# A minibinder against dihydrofolate reductase

Target, a pancrustacean dihydrofolate reductase: MNLHLIAATCEGMGIGIKGTLPWKLKSELAFFTYMTTNTKNPNKRNVVLMGRRTWESIPKENRPLKNRINIVLTSQSLDYGNDVIVCKNIPHAFEVIEKIKDRIENIWVTGGSSVYKEAMESPNFYRLYLTRIKKYFECDTFFPTIPNDFVLTEDPNIPQGIQEENDIQFVYEVYKKE

Starting binder, 73 residues: MKIEEYYERLSPERKEIVEEVLSEAPEESRPIYLFLFLFYNQPEPDPDDFEEYIKSFKGNIREALEEKFKKLQ

Here is the predicted structure of the unmutated complex.
Amino acid sequence: MNLHLIAATCEGMGIGIKGTLPWKLKSELAFFTYMTTNTKNPNKRNVVLMGRRTWESIPKENRPLKNRINIVLTSQSLDYGNDVIVCKNIPHAFEVIEKIKDRIENIWVTGGSSVYKEAMESPNFYRLYLTRIKKYFECDTFFPTIPNDFVLTEDPNIPQGIQEENDIQFVYEVYKKE
Amino acid sequence: MKIEEYYERLSPERKEIVEEVLSEAPEESRPIYLFLFLFYNQPEPDPDDFEEYIKSFKGNIREALEEKFKKLQ
């Protein structure tokens, strides 16, 4: 199964500060929800795969992310209820995914930094969906270096050109591995 | 068939997904997301029904819908 990464970065490749986003963009939230929930087969759902810190950054009223299979990576023995799958690492997540793959359409990696890095290095890497916010924000967490053999590609599901909301400009990019 | 009927035929889960995305989206983006959900997630959408929907809009929204419609056919 293929890994789809989704992230938003500001200038300097920042992705967060003190466990939250430094920006608030309705467009980015809607895009995230659309891309991670949308399936061509109505009988299948997408997986959202994230690290524990990313999971905990989601407000309690908004987690688990609705209409998606939530997988949280942690080495801790944690129980987030019946609606959340807890795995120790990506290999363990793939073992679980394989057992239920007939119910899954796509796998979306939603963070954080170490999970993005591992996913980009994986032989299962397929696409990186990266929103580039054209403004500096102070961050303490950063998206990893994008490998040199990743190149921009086109996708009919992303908006084209420069977007703007609340005087903040951003673009949607999609990368593939050469 | 009218766009409202395409929506009404969605499962409750699919309706919930559509409503979540629309509620999150800026107002000007909502027609585009609705189009994507209804056209893309139907087994055999009638292009004429969606062309009529697109014609109900003007300006930048209509242009964005026309561009998306052309690319998805």
């Amino acid at each position: 199964m293929n890994l789809h990464l989704i992230a938003a970065t500001c200038e300097g490749m920042g992705i967060g500060i003190k466990g939250t986003l430094p920006w608030k963009l309705k467009s980015e939230l809607a895009f995230f929800t659309y891309m991670t929930t949308n399936t061509k087969n109505p009988n299948k759902r997408n997986v959202v795969l994230m690290g524990r810190r990313t999971w905990e950054s989601i407000p309690k009223e908004n987690r688990p992310l609705k209409n998606r299979i939530n997988i949280v990576l942690t080495s801790q023995s944690l129980d987030y209820g019946n609606d959340v799958i807890v795995c120790k690492n990506i290999p363990h997540a793939f073992e679980v995914i394989e057992k239920i793959k007939d119910r899954i359409e796509n796998i979306w990696v939603t963070g954080g930094s170490s999970v993005y890095k591992e996913a980009m290095e994986s032989p299962n890497f397929y696409r990186l969906y990266l929103t580039r916010i054209k403004k500096y924000f102070e961050c303490d967490t950063f998206f990893p270096t994008i490998p040199n053999d990743f190149v921009l590609t086109e996708d009919p599901n992303i908006p084209q050109g420069i977007q703007e909301e609340n005087d903040i400009q951003f673009v949607y990019e999609v990368y593939k591995k050469e | 068939m009218k766009i409202e009927e395409y929506y009404e035929r969605l499962s409750p889960e699919r309706k919930e997904i559509v409503e979540e995305v629309l509620s999150e989206a800026p107002e000007e983006s909502r027609p585009i997301y609705l189009f994507l959900f209804l056209f893309y997630n139907q087994p055999e959408p009638d292009p004429d029904d969606f062309e009529e929907y697109i014609k109900s809009f003007k300006g930048n929204i209509r242009e964005a819908l026309e561009e998306k419609f052309k690319k998805l056919q």

The site centres on a target helix bearing Ala30, Thr33, Tyr34 and Thr37, flanked by loops around Thr39, Asn67 and Pro156. The binder meets it with its second, third and fifth helices and nearby loops. All structures and binding effects here come from prediction, not measurement. Each round modifies the best design so far, called the reference.

## The contact with target Thr33

Round 1 introduces E16Q/E24Q, and computed affinity improves over the starting design. Binder Gln24 keeps the glutamate's packing on target Leu29, Ala30 and Thr33 and its hydrogen bond to Thr33, while position 16 stays peripheral. A neutral amide may be cheaper to shield from water than a carboxylate, though neither substitution is tested alone. Both enter the reference.

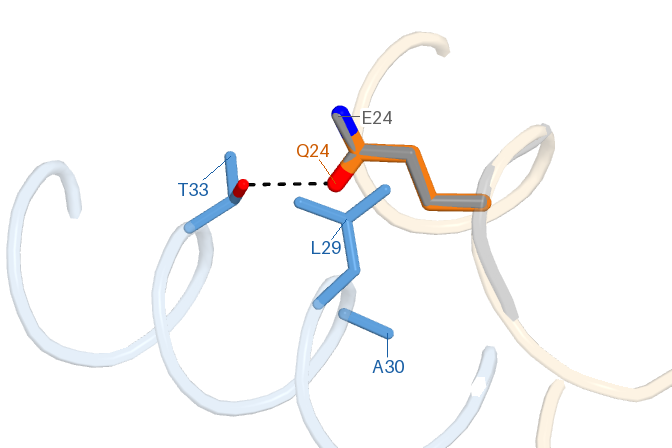
E24Q beside target Leu29, Ala30 and Thr33, with the old side chain gray, the new one orange and the target blue. Dashes in these pictures mark polar contacts in a single prediction; some don't hold up in repeat predictions, and the text doesn't count them.

In round 2, the model suggests that Q16M/Q24F greatly diminishes binding. Binder Met16 loses a faint contact with target Asn67. Phe24 still rests against target Leu29, Ala30 and Thr33, but its ring cannot supply the hydrogen bond, a plausible part of the loss.

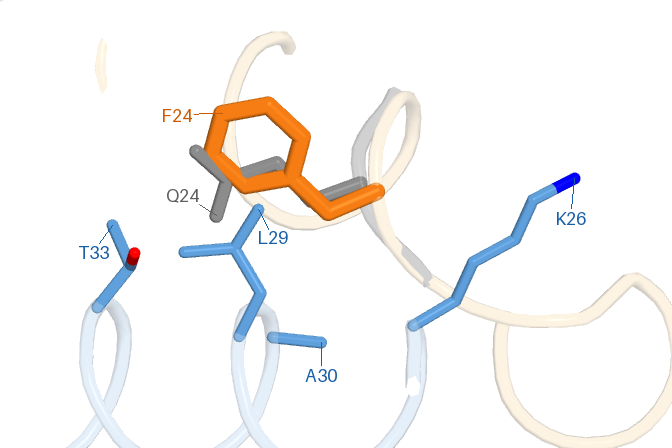
Q24F with target Lys26, Leu29, Ala30 and Thr33.

Carrying E20R/Q24M, the round 3 binder is predicted to underperform the reference by far. No reliable complex emerges, so the new contacts are unknown. Both original side chains meet target Thr33; one substitution reverses a charge there, and the other removes a hydrogen-bonding amide.

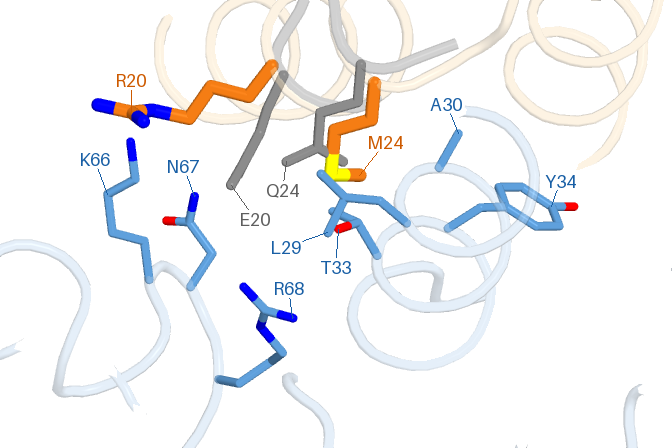
E20R/Q24M laid onto the reference pose, near target Ala30, Thr33, Lys66 and Arg68.

## Around target Tyr34 and Thr37

Round 4 modifies the binder through E20G/L36N, and predicted affinity falls sharply. The model cannot place this variant with confidence. Glycine removes the binder side chain lying on target Thr33 and may loosen the helix, while asparagine puts a polar group where Leu36 covered target Tyr34.

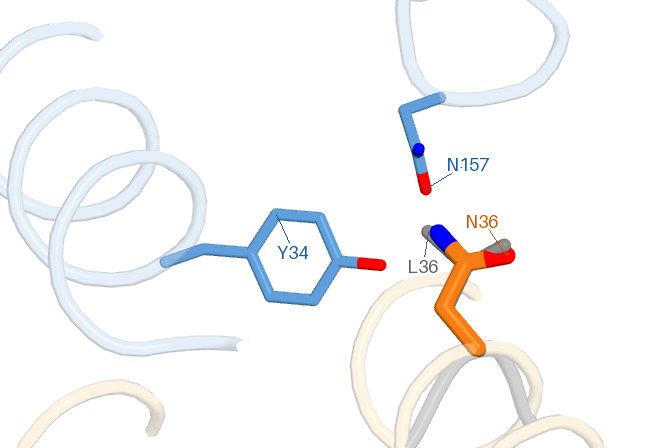
L36N laid onto the reference pose, with target Tyr34 and Asn157.

Round 5 assesses I17V/L36W, which is expected to bind far less strongly than the reference. Its binding mode is uncertain. Valine trims the binder side chain touching target Asn67, and tryptophan may be too bulky for leucine's place against target Tyr34.

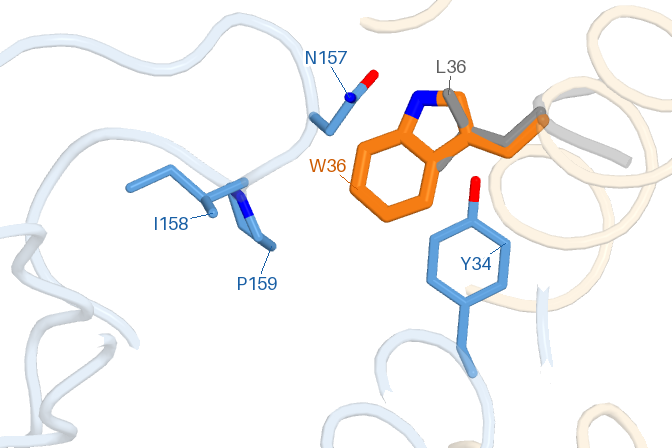
L36W with target Tyr34, Asn157, Ile158 and Pro159.

In silico, the affinity of I17Y/L36F in round 6 declines steeply, again without a dependable structure. Rigid rings replace the binder's aliphatic contacts with target Asn67 and Tyr34. Phenylalanine preserves hydrophobicity at position 36, so shape may matter there, although Tyr17 could equally be responsible.

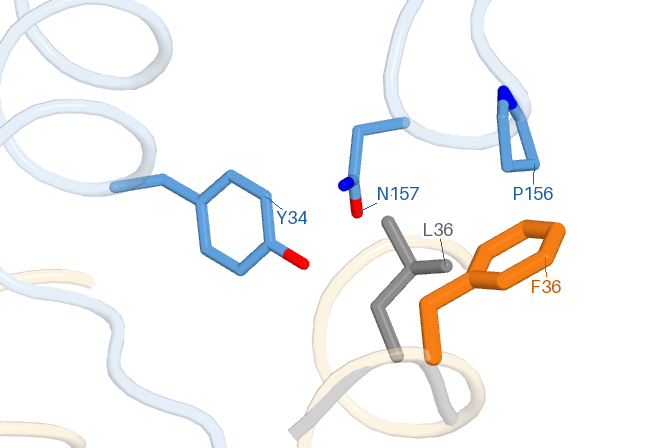
L36F laid onto the reference pose, with target Tyr34, Pro156 and Asn157.

According to the model, V21A/L72S in round 7 likely weakens binding greatly. In the reference, binder Val21 sits against target Thr33 and Tyr34, and Leu72 against target Pro156. The variant's own contacts are unresolved, but both substitutions remove nonpolar surface that could otherwise be buried.

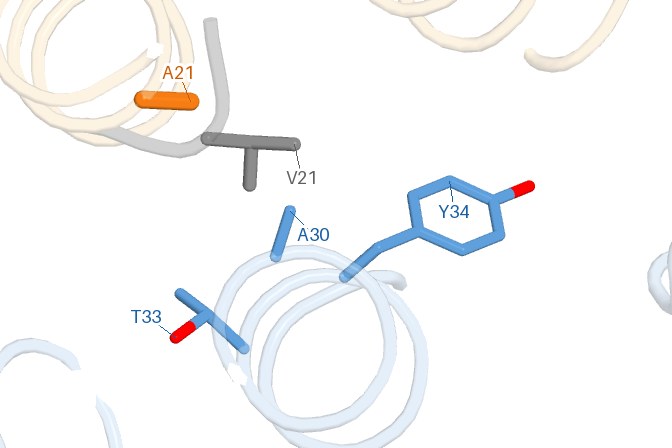
V21A laid onto the reference pose, with target Ala30, Thr33 and Tyr34.

## Polar contacts along the helix and its loop

The round 8 binder, bearing R14K/Q24D, falls far short of the reference in predicted binding and has no trustworthy docked structure. Binder Arg14 had hydrogen-bonded to the side chain and backbone of target Thr39; lysine keeps the charge but lacks the branched guanidinium group. Aspartate at 24 is charged and may be too short to reach target Thr33.

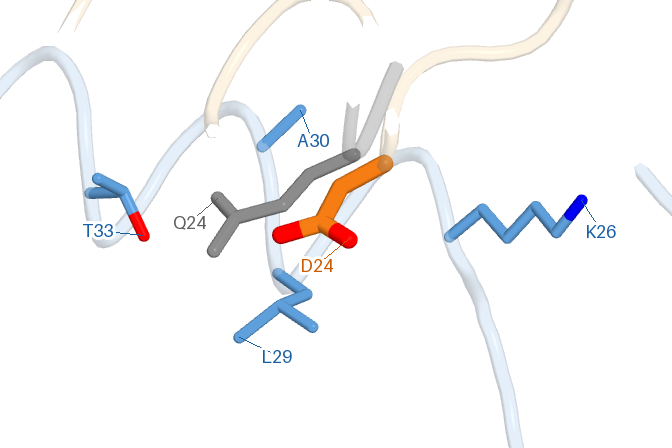
Q24D with target Lys26, Leu29, Ala30 and Thr33.

With Q16E/Y40N in round 9, modelled affinity rises. Binder Glu16, the starting residue restored, grazes target Lys66 and Asn67. Tyr40 had rested on target Lys40 and Asn157, whereas Asn40 only brushes these and Tyr34. Binder Lys71 also gains contact with target Pro156. A small amide may suit this polar rim better than a ring, though the contacts do not clearly explain the gain. The pair joins the reference.

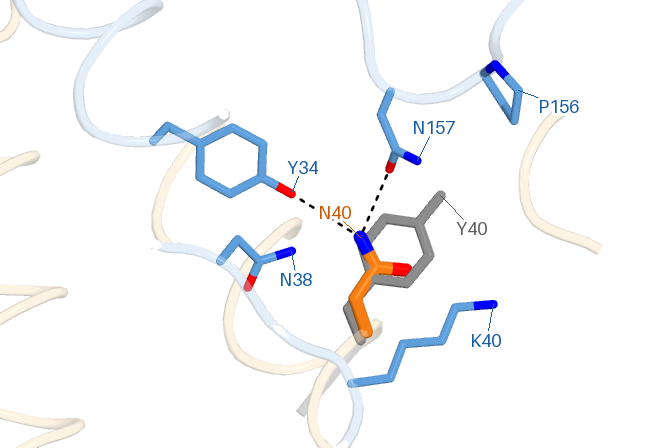
Y40N with target Tyr34, Asn38, Lys40 and Asn157.

## The central helix and the Pro156 loop

Round 10 tests V21W/K68Y, and binding is predicted to be much weaker. No convincing arrangement is found. Tryptophan may crowd the space that binder Val21 fills beside target Thr33 and Tyr34. Tyrosine removes the flexible amine with which binder Lys68 hydrogen-bonds to the backbone of target Pro156 and Ile158.

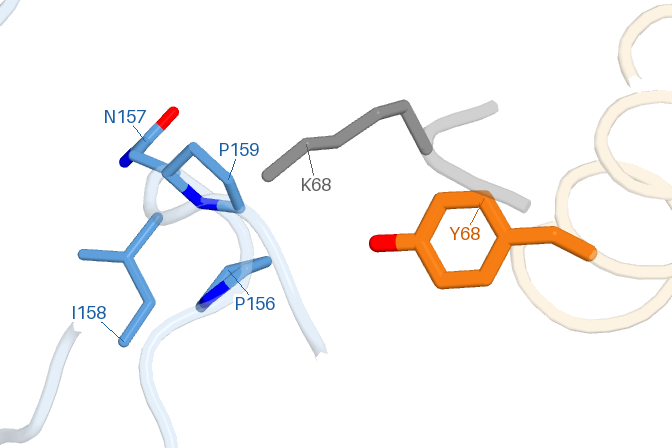
K68Y laid onto the reference pose, with target Pro156, Asn157, Ile158 and Pro159.

For Y33P/E67D in round 11, computed affinity drops far below the reference, and the placement is unreliable. Binder Tyr33 had packed against target Ala30 and Tyr34 and hydrogen-bonded to the backbone of Phe31. Proline can reproduce neither ring nor hydroxyl and may distort the helix. Binder Glu67 merely skimmed target Gln160, making position 33 the likelier cause.

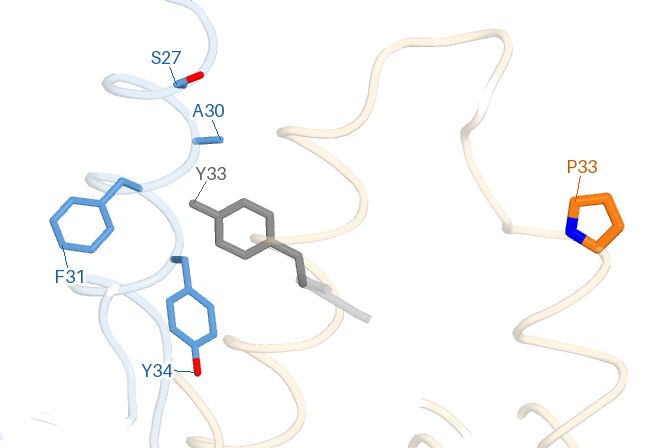
Y33P laid onto the reference pose, with target Ala30, Phe31 and Tyr34.

The model indicates that I17V/N41Q, in round 12, likely enhances binding. Binder Val17 retains isoleucine's contacts with target Thr37 and Asn67, and Gln41 only grazes target Lys40. The gains appear nearby: binder Arg14 hydrogen-bonds to target Asn38, and binder Gln42 packs against target Lys40 with a backbone-to-backbone hydrogen bond. The pair may let this edge settle closer, and both substitutions are carried forward. Since Val17 is tolerated here, L36W becomes the main suspect in round 5.

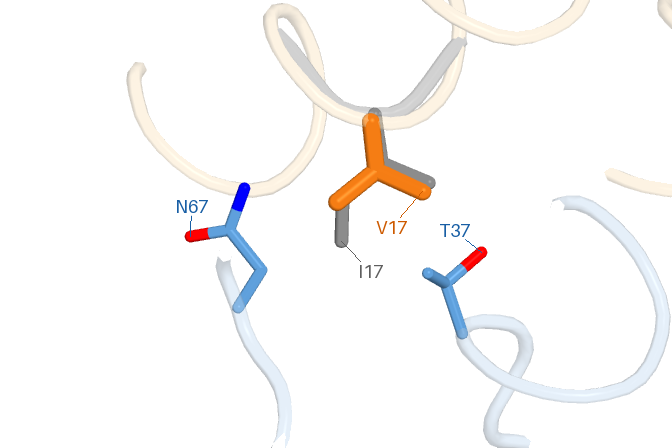
I17V with target Thr37 and Asn67.

In round 13, a binder carrying V21T/K68W is predicted to underperform the reference. Binder Thr21, similar to valine in size but more polar, keeps target Tyr34 and trades Thr33 for Ala30. Trp68 lies along target Asn157, Ile158 and Pro159 but loses lysine's backbone hydrogen bonds. Neither this packing nor a new bond from binder Lys71 to the backbone of target Ile158 appears to compensate.

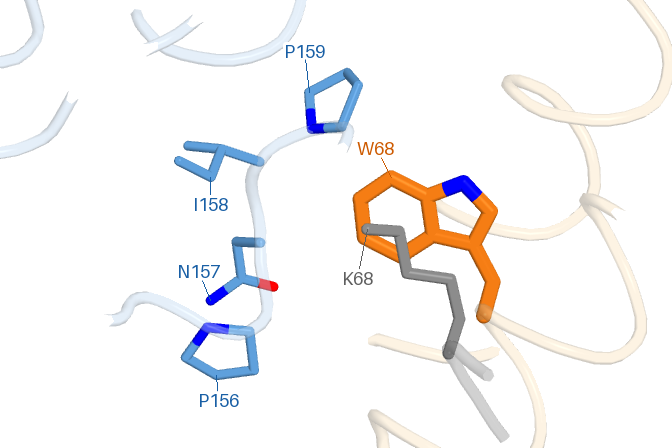
K68W with target Pro156, Asn157, Ile158 and Pro159.

## Target Thr33 and the flanking loops

Round 14 brings in Q24N/E67R, and expected affinity falls. Binder Asn24 still touches target Leu29 and Ala30 but loses Thr33 altogether, suggesting that the amide needs glutamine's reach. Arg67 finds no stable partner. Elsewhere, binder Glu16 gains a salt bridge to target Lys66, while binder Arg14 loses its bond to target Asn38.

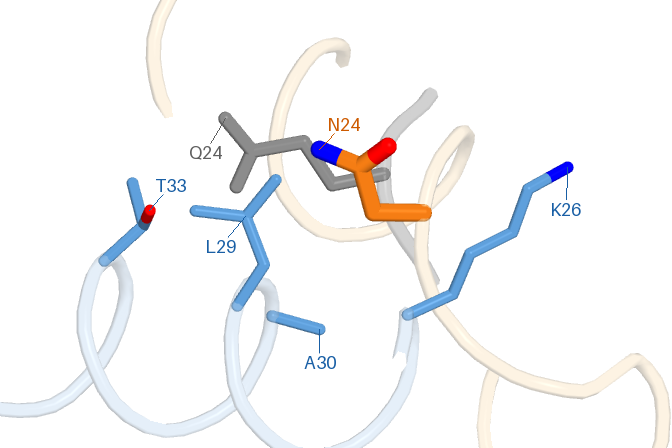
Q24N with target Lys26, Leu29, Ala30 and Thr33.

The E20T/E67D variant of round 15 is predicted to bind about as strongly as the reference, which stays unchanged. Binder Thr20 loosens the contact with target Thr33, and Asp67 loses the slight touch on target Gln160. Both contacts seem dispensable, which points further to Y33P in round 11.

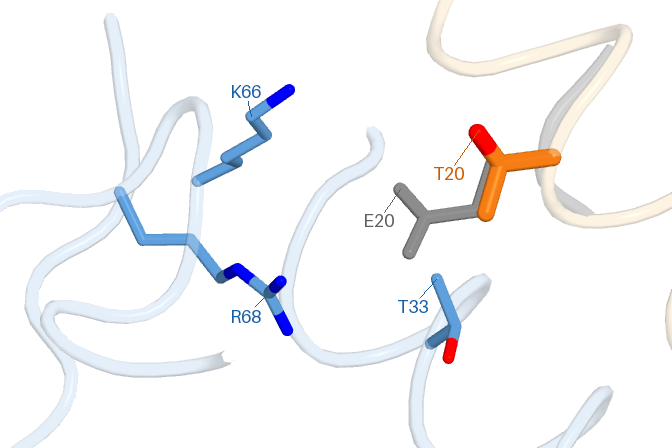
E20T with target Thr33, Lys66 and Arg68.

In round 16, L36Y/L72K sharply lowers affinity in silico. Binder Tyr36 keeps target Tyr34 and reaches Asn157, but Lys72 gives up leucine's packing on target Pro156, and binder Lys68 loses its bond to the backbone of target Ile158. The grip on this loop may suffer from the added bulk, the lost hydrophobic contact or both.

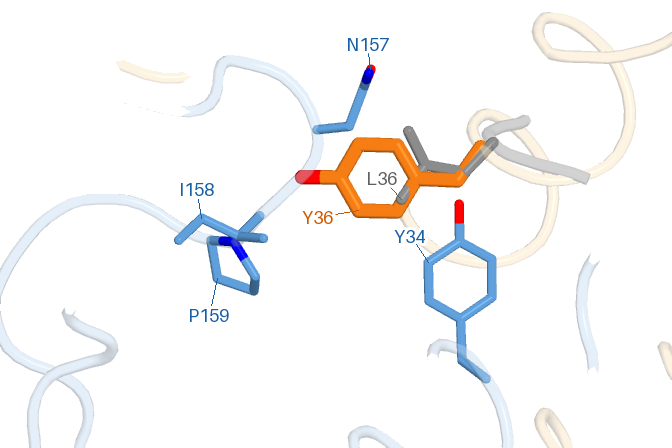
L36Y with target Tyr34, Asn157, Ile158 and Pro159.

From the model's account, E13Q/N40Y in round 17 likely diminishes binding. Binder Gln13 hydrogen-bonds to target Asn67 but forfeits glutamate's salt bridge to target Arg45. Tyr40 keeps the hydrogen bond that Asn40 makes to target Asn157 in the current reference, and adds packing on Asn38, Lys40 and Asn157. However, binder Arg14 loses its bonds to target Asn38 and Thr39, so the extra packing may come at the polar network's expense.

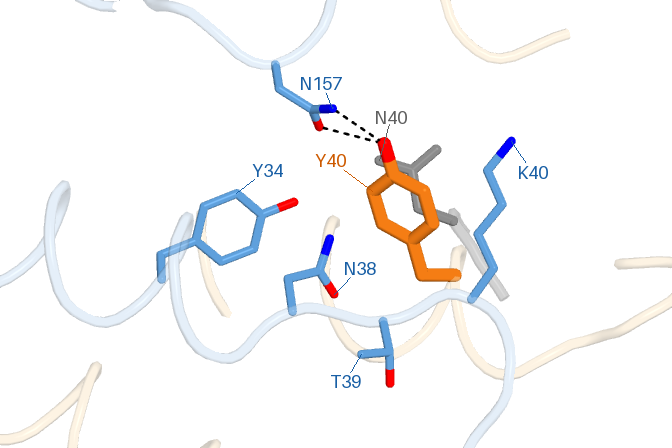
N40Y with target Asn38, Thr39, Lys40 and Asn157.

Bearing R14M/Q41L, the round 18 binder is expected to bind far more weakly than the reference, and its position on the target is uncertain. Methionine cannot donate the hydrogen bonds that binder Arg14 makes to target Asn38 and Thr39. Gln41 had only a glancing contact with target Lys40, so the arginine is probably the greater loss.

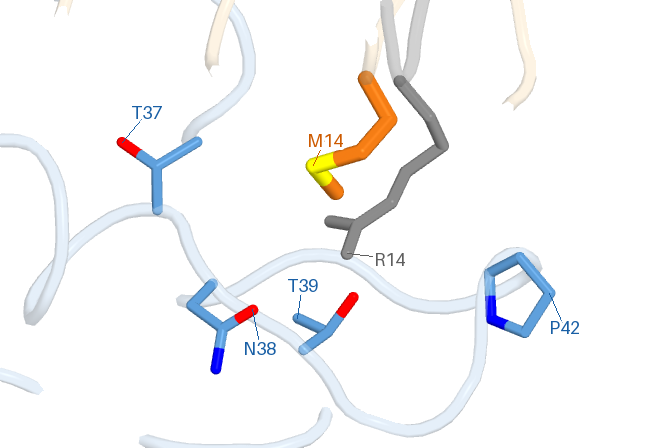
R14M with target Thr37, Asn38, Thr39 and Pro42.

## The whole interface

The best design is the round 12 variant, which differs from the start by I17V/E24Q/Y40N/N41Q. It has a confidently modelled interface and is predicted to bind far better than the starting binder.

Final binder: MKIEEYYERLSPERKEVVEEVLSQAPEESRPIYLFLFLFNQQPEPDPDDFEEYIKSFKGNIREALEEKFKKLQ

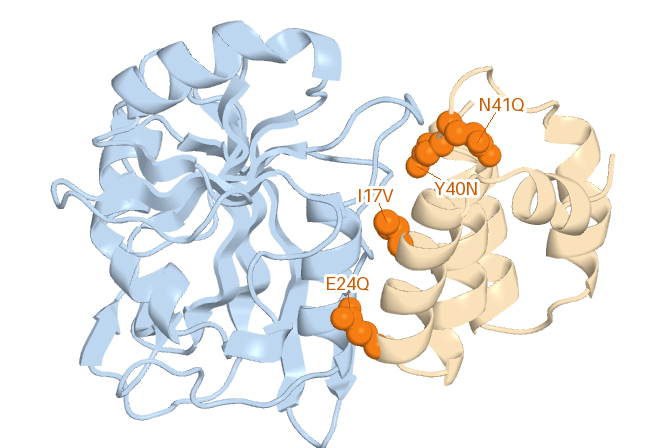
The final complex, with the target pale blue, the binder pale orange and the side chains that differ from the start as orange spheres.

Because substitutions come in pairs, preferences at single positions remain inferences. Against the target helix, the predictions favor a close-fitting nonpolar face: binder Val21 and Leu36 on target Tyr34, Val17 on target Thr37, and Tyr33 offering both a ring and a hydrogen bond to the backbone of target Phe31. Binder position 24 appears to need a side chain long and polar enough to hydrogen-bond to target Thr33, with glutamine preferred.

At the flanks, they favor binder Glu13 opposite target Arg45, Arg14 bonding to target Asn38 and Thr39, and amides at 40 and 41. The target's Pro156 loop is best met by binder Lys68 on its backbone and Leu72 on the proline. Binder positions 16 and 67 contribute little contact, and 20 accepts threonine.

The predictions disfavor aromatic residues at binder positions 17, 21, 24, 36 and 68, smaller or polar replacements at 21, 36 and 72, proline at 33, and any trade of the hydrogen bonds at 14, 24 and 68 for packing alone.